Student: What chemical problem does this site on the CRISPR-associated endoribonuclease Cas2, from Epsilonproteobacteria, pose for a nanobody?

Tutor: It mixes hydrophobic side chains with charged ones, so a binder must cover greasy patches without leaving buried polar groups unpaired. Every structure and binding outcome here comes from computation rather than experiment.

Student: The target sequence is: MKLHDYIICYDISDKKRLVKISKLLEKTAARIQYSIYFYPKVAKECIDDLVEKLNKLINQEEDDIRIYKIDIKNSIHLKSGIDLQNPFVI

The starting nanobody is: EVQLVESGGGVVQPGGSLRLSCAASGFTSNPLVMYWYRQAAGIERELIASIDMGGSAYYVDSVKGRFTISRDNSENTMYLQMNSLRAEDTGLYYCAAATYDPRSREIYEYWGQGTLVTVSS

In silico complex, binder last:
Amino acid sequence: MKLHDYIICYDISDKKRLVKISKLLEKTAARIQYSIYFYPKVAKECIDDLVEKLNKLINQEEDDIRIYKIDIKNSIHLKSGIDLQNPFVI
Amino acid sequence: EVQLVESGGGVVQPGGSLRLSCAASGFTSNPLVMYWYRQAAGIERELIASIDMGGSAYYVDSVKGRFTISRDNSENTMYLQMNSLRAEDTGLYYCAAATYDPRSREIYEYWGQGTLVTVSS
């Protein structure tokens, strides 16, 4: 049985729908950027369940949600965080 | 320190039941996904079930209908209820978890030491 890593990207035009979608995704996956969640090492059936739930929440004419299966071990993560040297200086 | 500790393994007759527990400690937030893996002698460790924070569960065909995975996020504990056990279910059962640390921006995997389940007449 295969587990896959997924990136979930969204652009939701309505504030009320955005809140509902964000709450669902926060229970499911990790937020890695403003409109991007990472759902690691899950079976396809878990994604199918998420898609079903998201379809109930989106407006098909206004909203854009994309889910990509990714190869995390061949992906690049640049940590441009010089901020960690002085996180408390303002 | 992050730890996963399995318990509940033992010796049981075919057709019997066992309930495994996996206690998670040292996590700052609930794991995103938790897993049960099984390893029989001479075979690679295989995924048998998984569950995310929202309770969505997946099972391999060989255990579907007989095993139930669940988790209690308030207790940081995952369970595996195993019913109608068969000889081929014998093996070492591992708990695993995937987490995300927003400070380091890394995904981490953690593993328990395993608990032995023996199904024999």
């Amino acid at each position: 049985m295969k587990l896959h890593d997924y990136i979930i990207c969204y652009d939701i035009s309505d504030k009320k729908r955005l809140v509902k979608i964000s709450k669902l995704l926060e229970k499911t996956a990790a937020r890695i950027q403003y409109s991007i969640y990472f759902y690691p090492k899950v079976a396809k059936e878990c994604i199918d369940d998420l898609v079903e739930k998201l379809n109930k929440l989106i407006n098909q004419e206004e909203d854009d949600i994309r889910i990509y299966k990714i190869d995390i071990k061949n992906s690049i993560h640049l940590k441009s965080g010089i901020d960690l040297q002085n996180p408390f200086v303002i | 320190e992050v730890q996963l500790v399995e318990s509940g393994g033992g010796v049981v007759q075919p057709g019997g039941s066992l309930r495994l527990s996996c206690a998670a400690s040292g996590f700052t937030s609930n794991p995103l996904v938790m897993y049960w893996y099984r390893q029989a002698a001479g075979i690679e460790r295989e995924l048998i079930a998984s569950i995310d924070m929202g309770g969505s569960a997946y099972y391999v065909d060989s255990v579907k209908g007989r095993f139930t995975i669940s988790r209690d996020n308030s207790e940081n504990t995952m369970y595996l209820q195993m019913n109608s056990l068969r000889a081929e279910d014998t093996g070492l059962y591992y708990c695993a978890a995937a987490t995300y640390d927003p400070r380091s921006r890394e995904i981490y995997e953690y593993w328990g030491q395993g608990t032995l389940v023996t199904v024999s007449s």

All mutations are in the binder, numbered sequentially rather than by an antibody scheme. Each step is compared with the working design, the best so far.

True or false: the arginine 105 to leucine variant binds less tightly than the starting design.

Tutor: False; predicted binding is roughly equal. Either side chain at this CDR3 position rests against target His77, suggesting that the charge matters little. Binder Val33 loses its contact with target Val42, and the mutation is not kept.

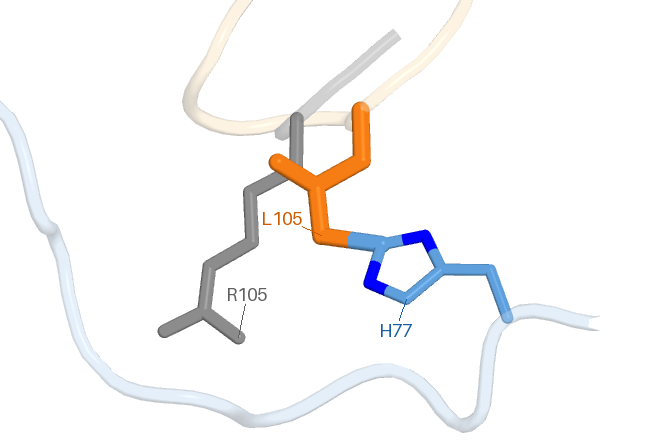
Arginine 105 to leucine beside target His77, with the old side chain gray, the new one orange and the target blue. Throughout, dashed lines are the polar contacts of just the one model drawn; only those that persist from model to model count as bonds in the text.

Student: How does glycine 54 to glutamate alter recognition of the target?

Tutor: Predicted recognition worsens. Gly54, in CDR2, makes a backbone-to-backbone hydrogen bond with target Lys27, whereas the variant cannot be placed reliably. The loop may need glycine's small size or flexibility to approach so closely.

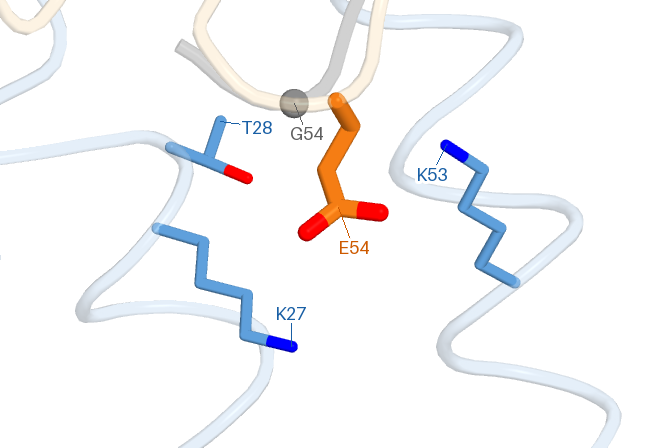
Glycine 54 to glutamate, with target Lys27, Thr28 and Lys53.

Student: Does valine 33 to threonine, together with methionine 53 to glutamate, strengthen binding?

Tutor: No, predicted binding gets weaker. Val33 in CDR1 lies against target Val42, and Met53 in CDR2 against target Lys27. Their polar replacements yield no trustworthy bound arrangement. Lost hydrophobic contact is plausible, but neither mutation can be blamed alone.

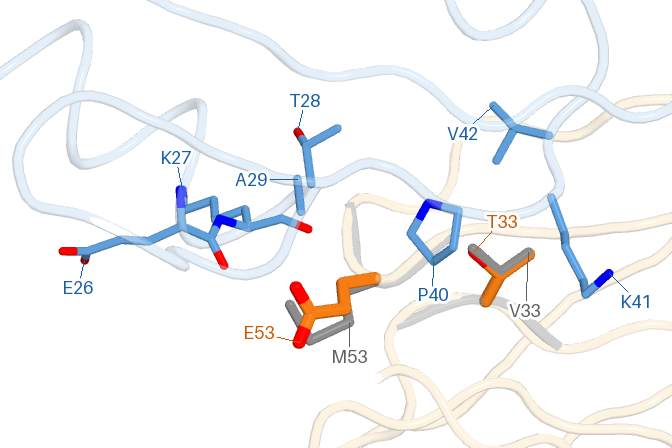
Valine 33 to threonine and methionine 53 to glutamate, overlaid on the earlier pose near target Lys27 and Val42.

Student: Is binding diminished in the serine 50 to alanine variant?

Tutor: Yes, it is predicted to be diminished. Ser50 in CDR2 only grazes target Cys46, yet removing its hydroxyl leaves the binder's placement uncertain. So faint a contact does not explain the loss.

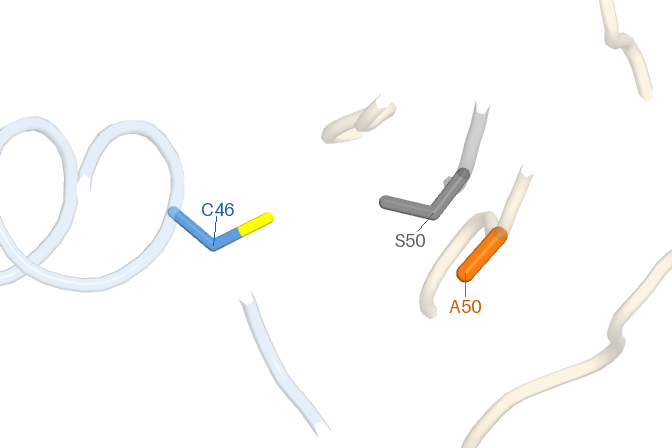
Serine 50 to alanine, with target Cys46.

Student: Will aspartate 52 to serine let the binder engage more strongly?

Tutor: No, about as strongly in the prediction. This CDR2 residue gives up its hydrogen bond to target Tyr39 but still leans on it, so the bond appears dispensable. The working design keeps aspartate.

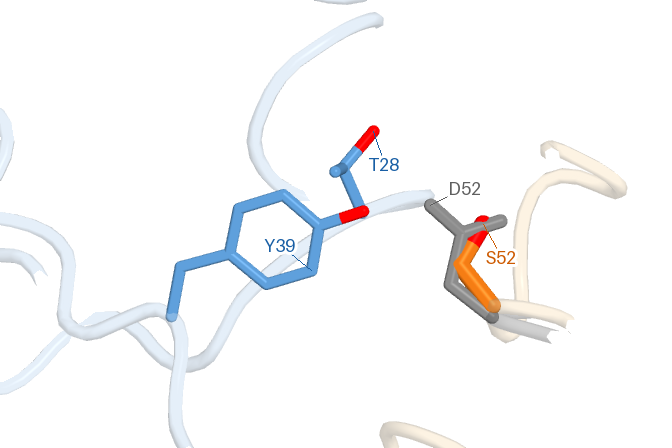
Aspartate 52 to serine, with target Thr28 and Tyr39.

Student: True or false: combining arginine 105 to glycine with isoleucine 107 to leucine loosens binding.

Tutor: False; predicted binding is tighter, and both CDR3 mutations enter the working design. Gly105 scarcely reaches target His77, while position 107 trades target Phe38 for Pro40 and Lys41. Binder Val33 loses its packing against target Val42. A more flexible loop may seat leucine's differently branched side chain well, but this step cannot apportion the credit.

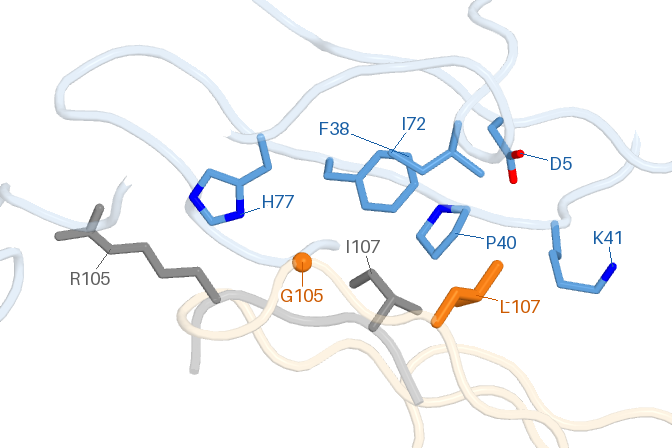
Arginine 105 to glycine and isoleucine 107 to leucine, with target Phe38, Pro40, Lys41 and His77.

Student: What does tyrosine 100 to asparagine do to recognition?

Tutor: Modelled recognition worsens greatly. Tyr100 in CDR3 covers target Ile32 and Phe38, a hydrophobic patch on the strands. With asparagine, no dependable complex emerges, probably because a short polar amide cannot replace that broad ring.

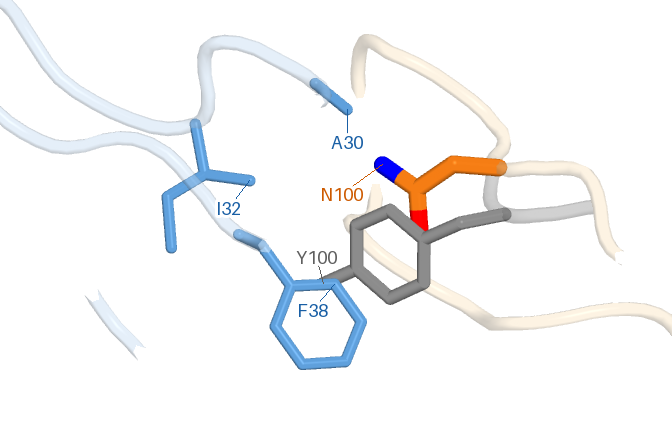
Tyrosine 100 to asparagine, with target Ala30, Ile32 and Phe38.

Student: Does leucine 32 to tryptophan strengthen binding?

Tutor: No, computed binding weakens. Leu32 in CDR1 nestles against target Ala29, Ala30 and Pro40. Tryptophan keeps the alanines but exchanges Pro40 for Thr28, and binder Ala98 gains contact with target Lys41. The bulky ring seems to fit this spot less well.

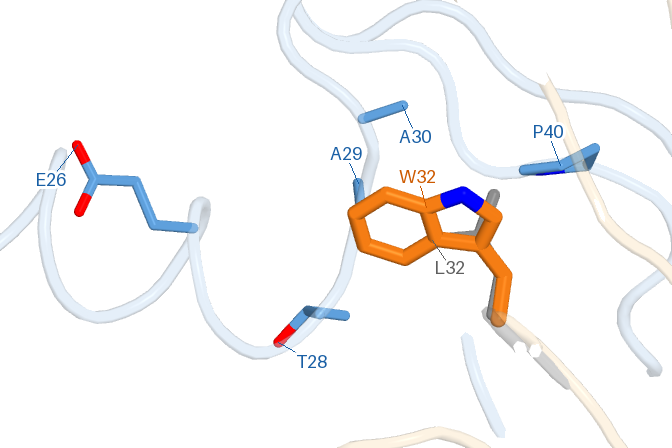
Leucine 32 to tryptophan, with target Thr28, Ala29, Ala30 and Pro40.

Student: Is binding diminished by tyrosine 59 to glutamine?

Tutor: No, it is predicted to be undiminished. Neither residue at this CDR2 position makes lasting contact with the target, which probably explains the tolerance. Tyrosine stays.

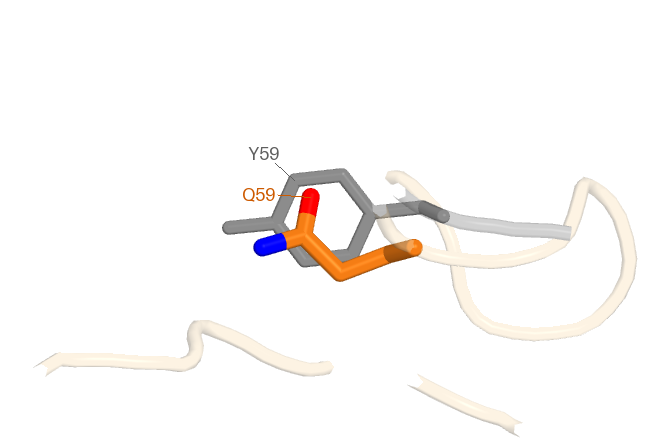
Tyrosine 59 to glutamine, with no target residue near enough to draw.

Student: Will tyrosine 100 to histidine make the binder engage more strongly?

Tutor: No, far less strongly, by prediction. Histidine still meets target Ile32 and Phe38 and adds Ala30, so the contacts alone do not account for the drop. Like asparagine, it may offer too little hydrophobic surface.

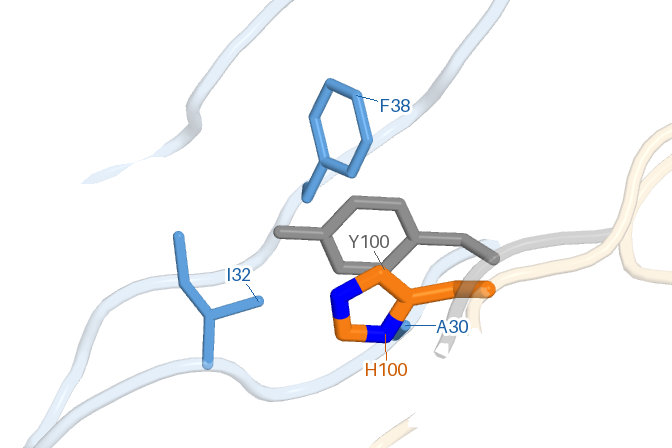
Tyrosine 100 to histidine, with target Ala30, Ile32 and Phe38.

Student: True or false: the tyrosine 58 to aspartate variant binds less tightly than the working design.

Tutor: False; it is expected to bind more tightly, and the mutation is carried forward. In CDR2, Asp58 preserves the contacts with target Met1, Ala43 and Glu45 and adds hydrogen bonds to the backbone of Lys44 and Glu45. Binder Ser56 also settles against target Cys46. Target Lys44 and Glu45 begin a helix, where backbone NH groups lack helical partners. The carboxylate probably caps that end, despite the neighbouring glutamate's charge.

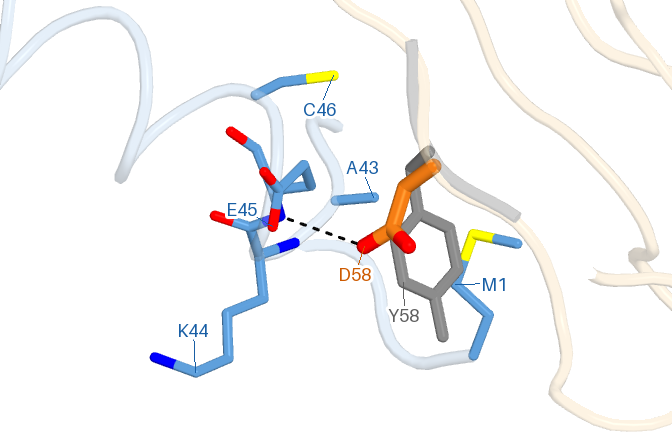
Tyrosine 58 to aspartate, with target Met1, Ala43, Lys44, Glu45 and Cys46.

Student: How do valine 33 to tryptophan and glutamate 109 to threonine together alter recognition?

Tutor: Predicted recognition worsens sharply. In the working design, Val33 just brushes target Pro40, Lys41 and Val42, and Glu109 in CDR3 lightly touches that same lysine. The variant has no reliable placement. Crowding by tryptophan or loss of the acid near lysine could be responsible.

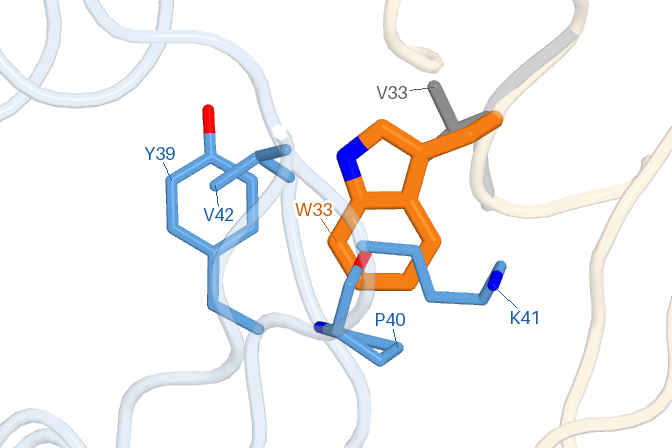
Valine 33 to tryptophan, overlaid on the earlier pose near target Pro40, Lys41 and Val42.

Student: Does serine 50 to aspartate strengthen binding?

Tutor: No, modelled binding gets much weaker. Ser50 sits at the edge of contact with target Met1, Ala43 and Cys46, and aspartate leaves the complex ill defined. Since alanine also loses, a small, neutral hydroxyl may matter, though the contacts do not show why.

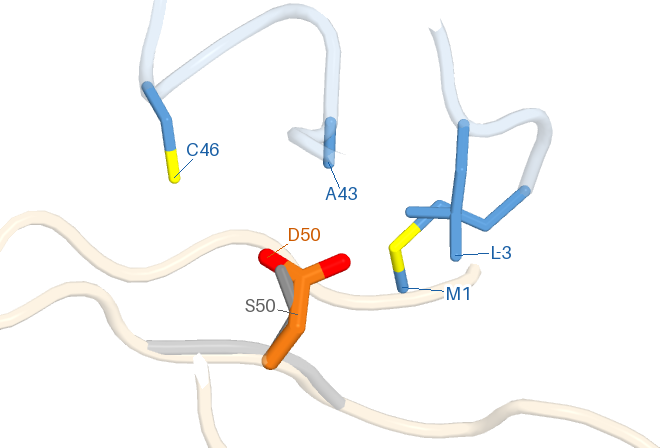
Serine 50 to aspartate, overlaid on the earlier pose near target Met1, Leu3, Ala43 and Cys46.

Student: Is binding diminished in the serine 56 to tryptophan variant?

Tutor: Yes, severely, in the prediction. This CDR2 position retains target Cys46 and Asp49 and now reaches Leu50 and Lys53, but forfeits its hydrogen bond to Asp49. Binder Val33 and Tyr35 gain packing against target Lys41, yet Tyr35 loses its bond to that residue's backbone, and binder Asp58 sits close to the like charge of target Glu45. The extra bulk apparently disturbs the polar pairings.

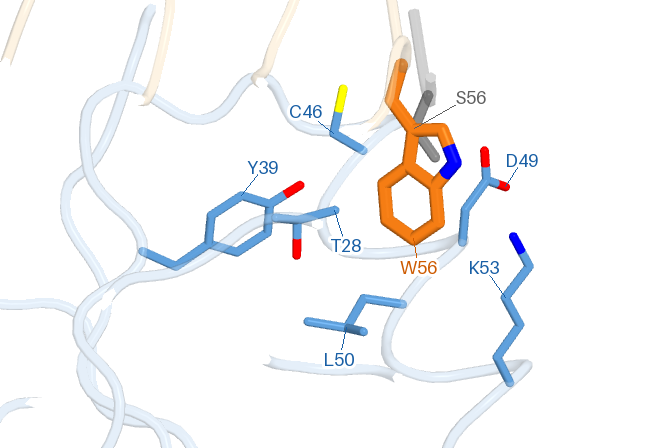
Serine 56 to tryptophan, with target Cys46, Asp49, Leu50 and Lys53.

Student: Will leucine 32 to phenylalanine let the binder engage more strongly?

Tutor: No, less strongly, as computed. Phenylalanine holds target Ala29 and Ala30 but, like tryptophan, loses Pro40. Binder Met53 also leaves target Thr28, and binder Gly54 loses its hydrogen bond to target Lys27, suggesting that the ring unsettles CDR2.

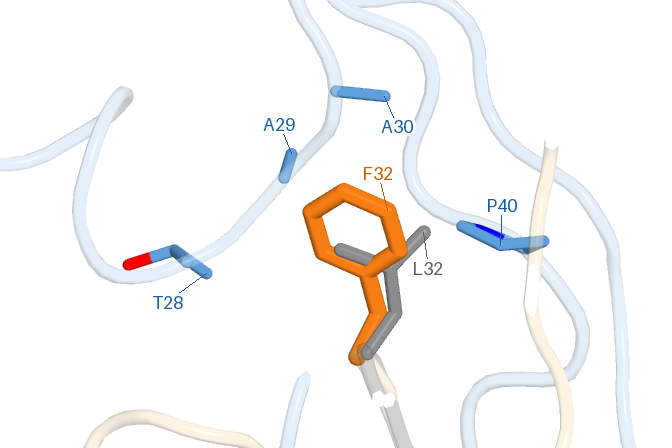
Leucine 32 to phenylalanine, with target Thr28, Ala29, Ala30 and Pro40.

Student: True or false: methionine 53 to valine makes binding less tight.

Tutor: True, it is predicted to bind less tightly. Methionine spans target Lys27 and Thr28, whereas valine reaches only Thr28. Binder Gly54 loses its bond to target Lys27, and binder Leu32 loses target Ala30. A long, flexible, nonpolar side chain seems to suit this position.

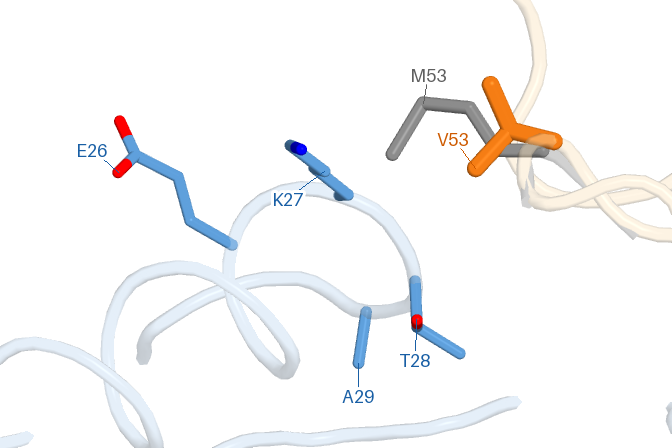
Methionine 53 to valine, with target Glu26, Lys27, Thr28 and Ala29.

Student: How does tyrosine 35 to leucine alter recognition?

Tutor: Predicted recognition improves, and this CDR1 mutation joins the working design. Leucine maintains contact with target Leu3 but cannot make tyrosine's hydrogen bond to the backbone of target Lys41. Binder Val33 and Ala98 now close against that lysine, while binder Leu107 releases it. The smaller side chain may allow a fit worth more than the lost bond.

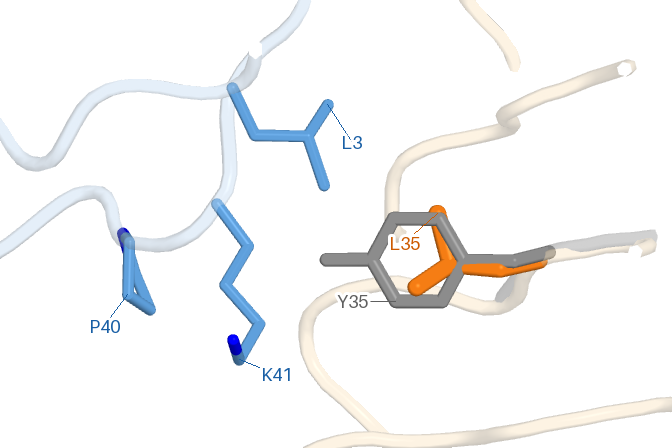
Tyrosine 35 to leucine, with target Leu3, Pro40 and Lys41.

Student: Does serine 104 to aspartate strengthen binding?

Tutor: No, expected binding is far weaker. Ser104 in CDR3 has a backbone hydrogen bond with target His77. Aspartate loses it and only skims target His77 and Lys79, perhaps because the loop shifts. A nearby lysine does not guarantee a salt bridge.

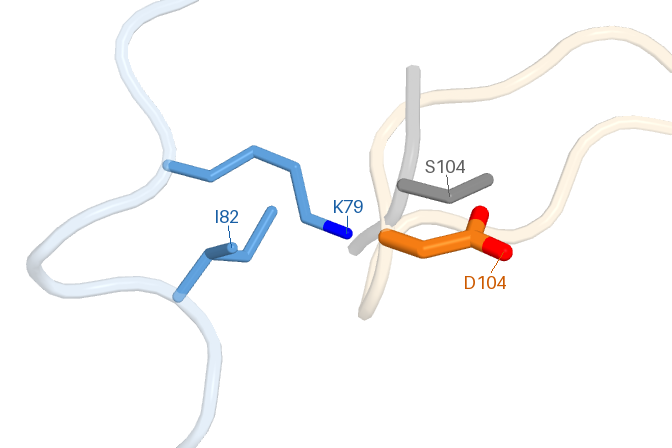
Serine 104 to aspartate, with target Lys79 and Ile82.

Student: Which design ranks highest overall?

Tutor: The one combining tyrosine 35 to leucine, tyrosine 58 to aspartate, arginine 105 to glycine and isoleucine 107 to leucine. Its predicted binding is far better than the start's, and its interface is modelled with confidence.

Its sequence is: EVQLVESGGGVVQPGGSLRLSCAASGFTSNPLVMLWYRQAAGIERELIASIDMGGSADYVDSVKGRFTISRDNSENTMYLQMNSLRAEDTGLYYCAAATYDPRSGELYEYWGQGTLVTVSS

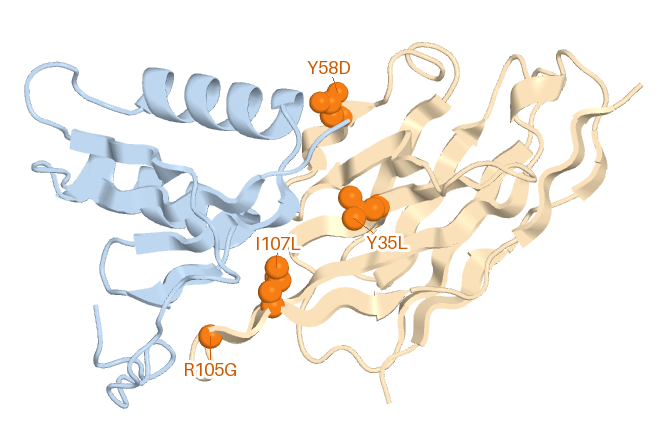
The final complex, with the target pale blue, the binder pale orange and mutated side chains as orange spheres.

Student: So what does this target want from a binder?

Tutor: The predictions favor well-fitted hydrophobic side chains: Tyr100 over target Ile32 and Phe38, Leu32 and Leu107 around target Pro40, Leu35 against target Leu3, and Met53 along target Lys27 and Thr28.

They also favor compact residues making precise hydrogen bonds: Asp58 at the target's helix start, Ser56 to target Asp49, Gly54 to target Lys27, and Ser104 to target His77. Beside target Lys41, the best design keeps a small Val33 and a salt bridge from Glu109.

They argue against aromatic bulk at binder positions 32 and 56, smaller polar residues at 100, valine at 53, acids at 54 and 104, and alanine or aspartate in place of Ser50. Touching more of this target does not by itself improve predicted binding; shape and hydrogen-bond geometry appear to matter more.